# Designing a minibinder against a DUF3291 protein

A methionine sits on a strand of this target, with its backbone available for pairing and its greasy side chain within reach of a partner. The target is a DUF3291 domain-containing protein from Alphaproteobacteria, and the partner is a 91-residue minibinder.

Target sequence: MTLDHDEPGPAMHLAQVNIARARFDFNAPEMADFMRGVDLVNGVADRSPGLVWRLDDPSGGMNQGPHPRDIVNLSVWTDAKALSDFLRNTVHRHFVQHKHNWFLPPDKAHVVMWSVNPGTRPTLAEGLARLAALRVSRADQGVHVLQGSDQTRE

Starting binder: MVKVYYLSVTLRLGRPGEPPYAEVIIEGDDYEIEASIIEKDPERLRNLVIGLLEDALKHAKNEKFKEAIREAIELLKSEEEVEFEFEEVEE

Here is the predicted structure of the unmutated complex.
Amino acid sequence: MTLDHDEPGPAMHLAQVNIARARFDFNAPEMADFMRGVDLVNGVADRSPGLVWRLDDPSGGMNQGPHPRDIVNLSVWTDAKALSDFLRNTVHRHFVQHKHNWFLPPDKAHVVMWSVNPGTRPTLAEGLARLAALRVSRADQGVHVLQGSDQTRE
Amino acid sequence: MVKVYYLSVTLRLGRPGEPPYAEVIIEGDDYEIEASIIEKDPERLRNLVIGLLEDALKHAKNEKFKEAIREAIELLKSEEEVEFEFEEVEE
């Protein structure tokens, strides 16, 4: 296979990592509906146009963050449009609408995105490092987070 | 019935030793995204943020919100660093 030198270089892919903290242990009865729904949402992601890869480890991302009730999701998409289309999917939106029953509201940065070369599969360790680095930087600049409600123009 | 539209775009080239980054909040018309984006290449960062905004513009229905998204895109194309915020309450 030869690249045509007259073509633009390969488009970058979009990696994303997100983290959420459950209100209850994942094996608690209060999490049962979440546990049943997660397979459905993952199935939607797997069938979404533009999903390149998602981390599918035996833990399902559970217990993978700095806290035992953390769930971490890591995926790669062909572009921002592909990811946005997935986020707009009705099944995904329905799951997110009930998220407050299972998860604490985020109080720190919880979604990080970055470009990767096609064919790159970030590791869980890399995703966790990016989340940790962002959270440390935001803590040092806590004014930005606190001023989120002060971002109104007037 | 009150609808709120909110757009916040921050793009910074970073302190020495830190990569460029952006923070993007797009909320309205039954869609929301809040993301931090980190890229070593400032042009790649810029293009990623523009891509998110162009997708949002494609689906936006409120005319003032659409104008705000267009303005943010134009700032990203013309300014080295960006800090932009828009809020509209529709009654």

The methionine is M113. At the start, the binder's third strand pairs with target V111 and M113, while its first helix lies against M12, L14 and the helix bearing A80, S84 and R88. All structures and outcomes here are computational predictions of the interface, with nothing measured. Mutations are always in the binder, and each variant builds on the running best.

## 1. V2E, I38L and D55N

V2 has no steady target contact, and I38 hydrogen bonds to target M113 through its backbone. Helix residue D55 hydrogen bonds to target S84 and forms a salt bridge with R88, but sits near the like-charged D85. The predicted outcome for binding is an improvement.

L38 keeps the backbone bond and adds contact with target V112 and L134. N55 gives up the salt bridge but hydrogen bonds to D85, while E2 stays clear. Better hydrophobic packing and relief of repulsion are both plausible reasons. All three mutations are carried forward.

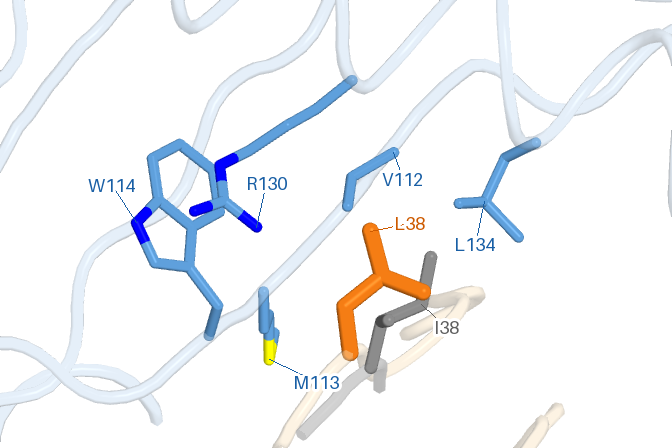
I38L near target V112, M113 and L134, with the old side chain gray, the new one orange and target residues blue. The close-ups each come from a single predicted structure, whose polar contacts are dashed; the discussion ignores those that don't recur across predictions.

## 2. E23D and G51E

E23, on the second strand, forms a salt bridge with target R138, while G51 in the first helix makes no lasting contact. This variant's modelled grip is tighter than before.

The shorter D23 keeps the bridge, and E51 reaches target A80. Replacing glycine may also steady the helix, but the pose shifts and some contacts disappear, so the cause is uncertain. Both mutations join the running best.

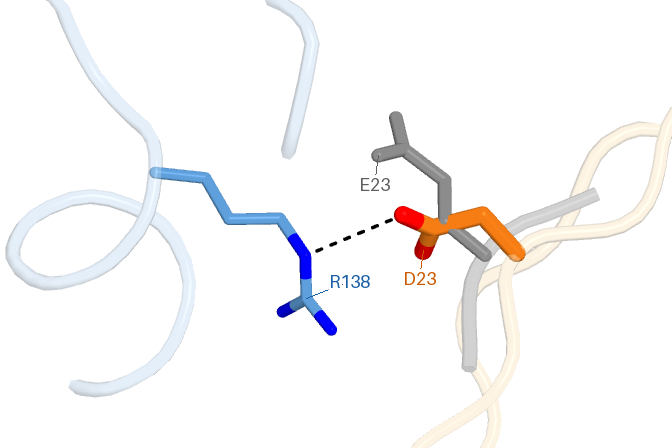
E23D beside target R138.

## 3. E32R

E32, on the pairing strand, only grazes target L87 and V96. With the charge reversed, predicted binding holds about level.

R32 merely brushes target L87 and R153. Neither side chain is much engaged in this pose, which may explain the indifference. E32 stays.

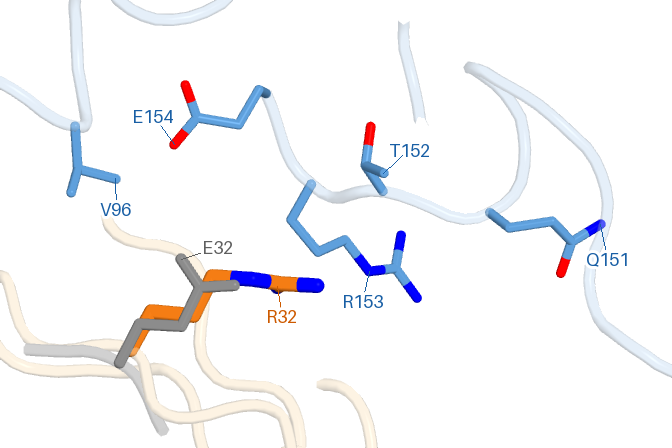
E32R with target V96 and R153 among the residues drawn.

## 4. Y6K, E32K and R44W

Y6 is away from the target, E32 is marginal, and R44 in the first helix rests on target M12. The computed strength of binding shrinks sharply.

Neither lysine finds a partner. W44 spreads over target M12, L14, W114 and S115, but the pose moves and binder L38 loses its V112 contact and backbone bond to M113. The bulky ring may pry the strands apart, though the lysines could also contribute. The variant is dropped.

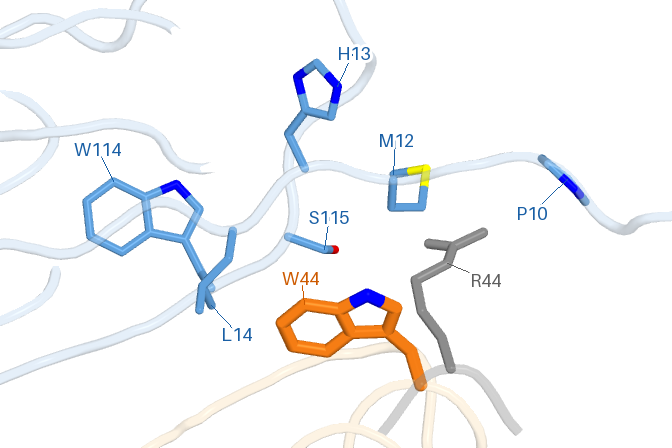
R44W among target M12, L14, W114 and S115.

## 5. E34Q, S36A and L48H

On the pairing strand, E34 touches target H110, and S36 bonds to the backbone of V111 and M113 while touching L134. Helix residue L48 leans on target L14. If these mutations were made, binding would probably be compromised, according to the prediction.

Q34 and A36 preserve their contacts, and H48 adds a hydrogen bond to target S115 while still meeting L14. Binder Y21 leaves target R138 as the pose shifts. A polar histidine may suit the L14 patch poorly, but the contacts give no clear explanation. None is kept.

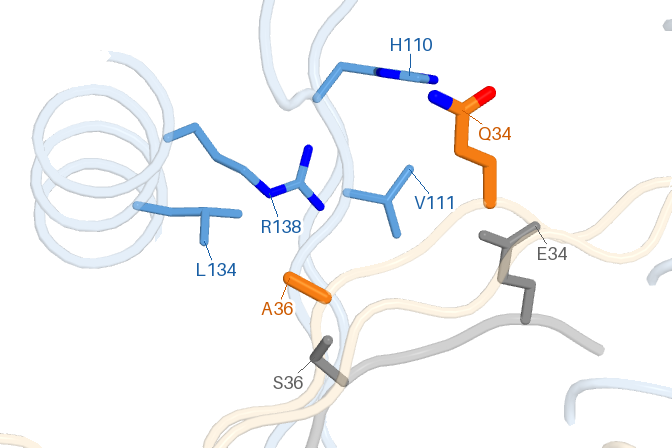
S36A and E34Q near target H110, V111 and L134.

## 6. N47Y

N47 sits in the first helix without a steady target contact. Set against the running best, the N47Y variant is predicted to be a stronger binder.

The tyrosine lies along target H5, D6, E7 and P8, near the N-terminus. In the shifted pose, binder E43 also meets P8, and R44 forms a salt bridge with E7. The broad ring seems to give this segment a surface to settle on. This single mutation earns the credit and is carried forward.

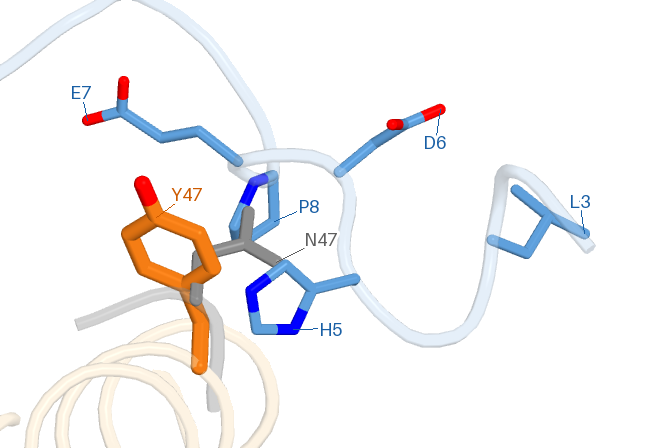
N47Y alongside target H5, D6, E7 and P8.

## 7. Y21F

Y21, on the second strand, lies against target R138. Removing its hydroxyl brings essentially no change in predicted binding.

F21 makes the same contact, suggesting that the ring is enough to meet the arginine. The running best keeps Y21.

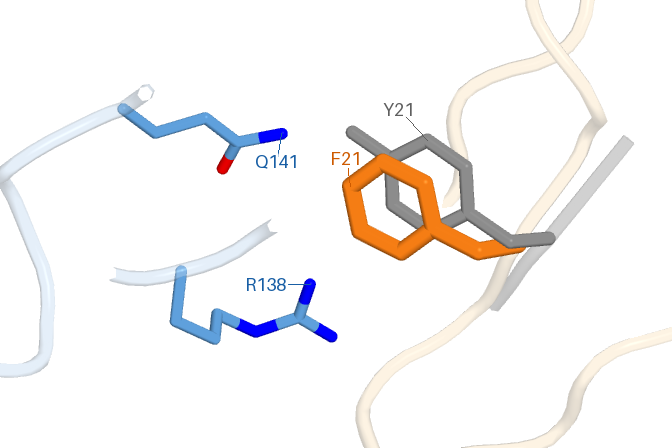
Y21F near target R138 and Q141.

## 8. Y6L, E39Q and N55Q

Y6 has no target partner. E39, in the loop after the pairing strand, hydrogen bonds to both the backbone and side chain of target S115. N55 touches target S84 and makes a backbone hydrogen bond with R88. The variant's computed grip is far looser than before.

L6 stays clear, Q39 hardly reaches S115, and Q55 touches K81 and S84 without the R88 bond. Contacts with target D6, E7 and P8 also thin out. The lost hydrogen bonds are a likely cause, though no mutation is tested alone. All are discarded.

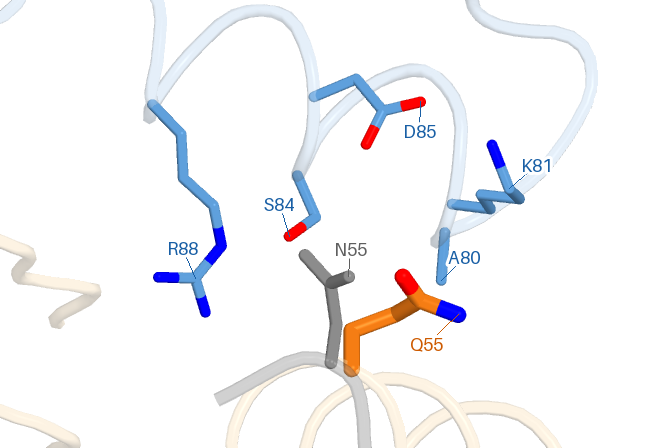
N55Q near target K81, S84, D85 and R88.

## 9. R15K

R15 sits in a binder loop with no persistent target contact. With lysine there, modelled binding stays about the same.

K15 is equally unengaged, as might be expected of a conservative swap outside the interface. R15 remains.

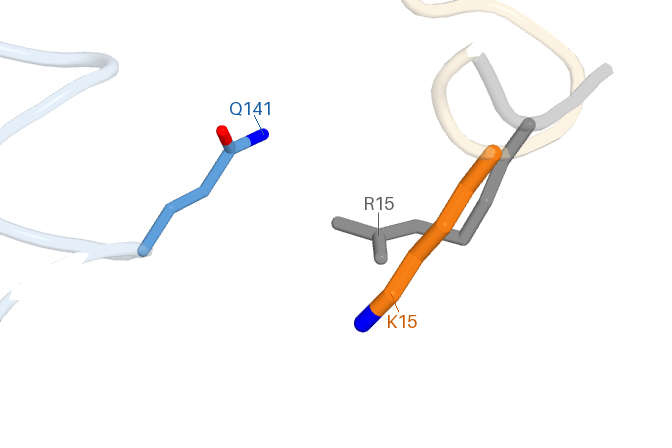
R15K with target Q141.

## 10. E43R, K58E and E85V

In the first helix, E43 touches target P8 and K58 sits near the like-charged K81. E85, on the fourth strand, has no steady partner. The predicted strength of binding persists.

R43 still touches P8, E58 gains no salt bridge, and V85 stays free. Binder R44 loses some packing against target E7. Removing the repulsion may be worth little, or small effects may cancel. The running best is unchanged.

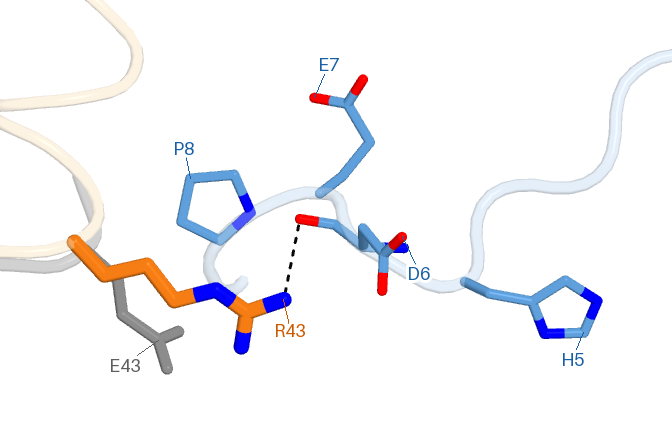
E43R near target H5, D6, E7 and P8.

## 11. Y47V, L52M and H59D

Along the first helix, Y47 covers target H5 through P8, L52 touches A80, and H59 rests against R88. These mutations would be expected to compromise binding severely.

V47 loses the N-terminal segment, M52 turns to target M113, and D59 forms salt bridges with R88 and R93. Binder E39 also loses its bond to the S115 backbone. Losing the tyrosine is probably a large part of the cost, and the new bridges do not make up the deficit. The variant is set aside.

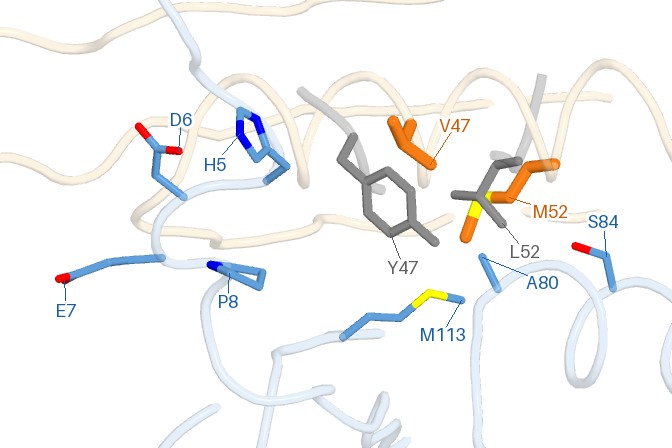
Y47V and L52M with target H5 through P8, A80 and M113.

## 12. E39Q, E51D and E85D

E39 holds target S115, E51 lightly brushes H5, A80 and K81, and E85 is free. Against the running best, this variant is a much weaker binder in the model.

Q39 keeps a hydrogen bond to S115 but loses the one to its backbone. D51 only skims A80, and D85 touches nothing. Both variants containing E39Q fare badly, hinting that the carboxylate matters, although aspartate at 51 could also weaken the helix. None is retained.

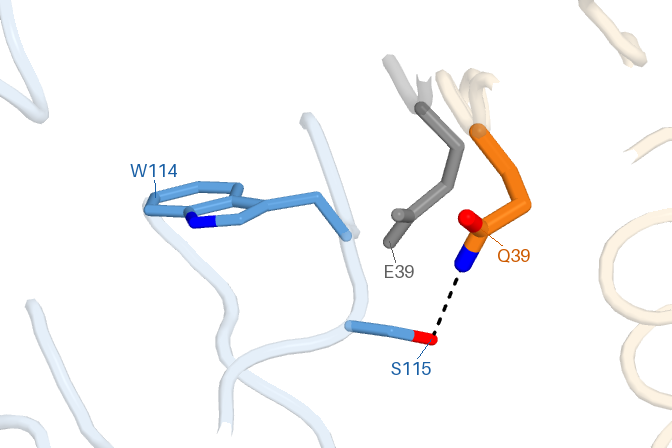
E39Q beside target W114 and S115.

## 13. E85V

E85, still without a steady partner, is now mutated alone. The computed outcome is no real change in binding.

V85 makes no lasting contact either, so the position appears tolerant. E85 stays.

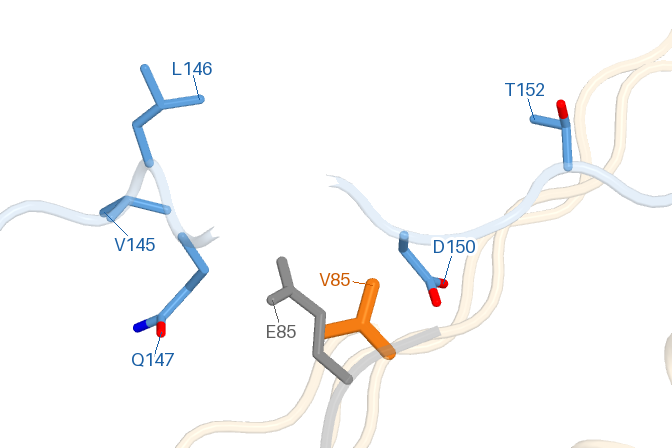
E85V with target V145, L146, Q147, D150 and T152.

## 14. I25E and Y47N

I25, on the second strand, just reaches target H144, while Y47 lines H5 through P8. The predicted grip is much looser than before.

Neither new residue holds the target, and the contacts of binder E43 with P8 and R44 with E7 vanish. This undoes what N47Y brought, so the reversion is a likely cause, though I25E may add to the loss. Both are rejected.

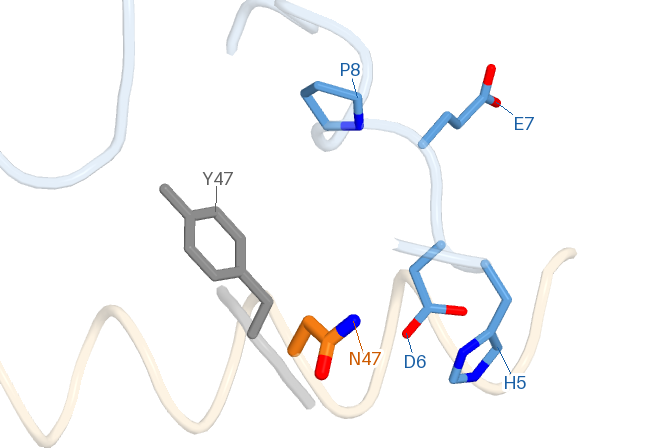
Y47N near target H5, D6, E7 and P8.

## 15. I25Y

I25 has only its glancing contact with target H144. With tyrosine in its place, predicted binding holds roughly steady.

Y25 lies against H144 and hydrogen bonds to the backbone of V145, and binder E34 gains a hydrogen bond to target H110. Why these additions bring no benefit is unclear. I25 stays.

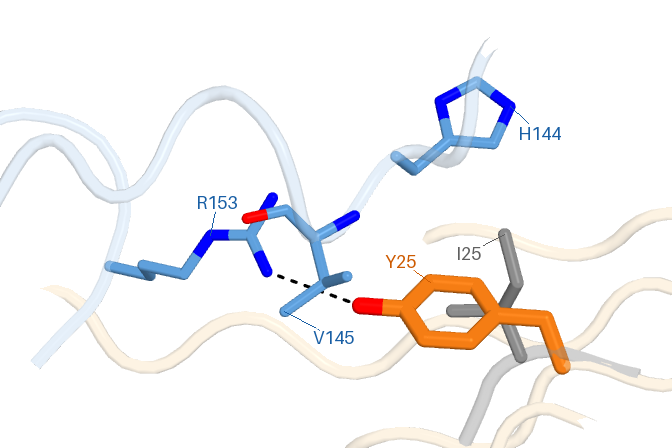
I25Y near target H144, V145 and R153.

## What this target wants

The best design is variant 6, carrying V2E, E23D, I38L, N47Y, G51E and D55N. It is predicted to bind far better than the start, with a confidently modelled interface.

Final binder: MEKVYYLSVTLRLGRPGEPPYADVIIEGDDYEIEASILEKDPERLRYLVIELLENALKHAKNEKFKEAIREAIELLKSEEEVEFEFEEVEE

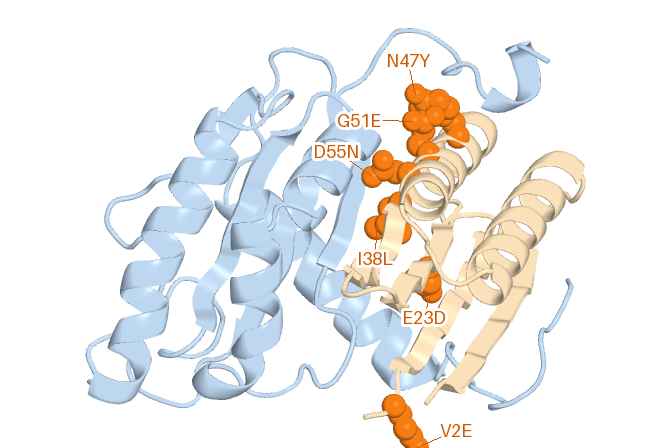
The final complex, with the target pale blue, the binder pale orange and side chains that differ from the start as orange spheres.

The predictions favor a binder strand whose positions 36 and 38 pair with target V111 and M113, with leucine at 38 covering V112 and glutamate at 39 holding S115. On the helix, the clearest preference is tyrosine at 47 against target H5 through P8, supported by R44 bridging to E7. The best design also has leucines at 48 and 52 against target L14 and A80, and a neutral asparagine at 55 near S84 and D85. Target R138 is met by an acid at 23 and an aromatic ring at 21. Binder positions 15, 32 and 85 tolerate the single swaps tried.

The predictions argue against a small side chain at 47 and, less certainly because they came with other mutations, glutamine at 39, tryptophan at 44 and histidine at 48. New contacts are not enough when the strand pairing, the hold on S115 or the N-terminal patch is given up.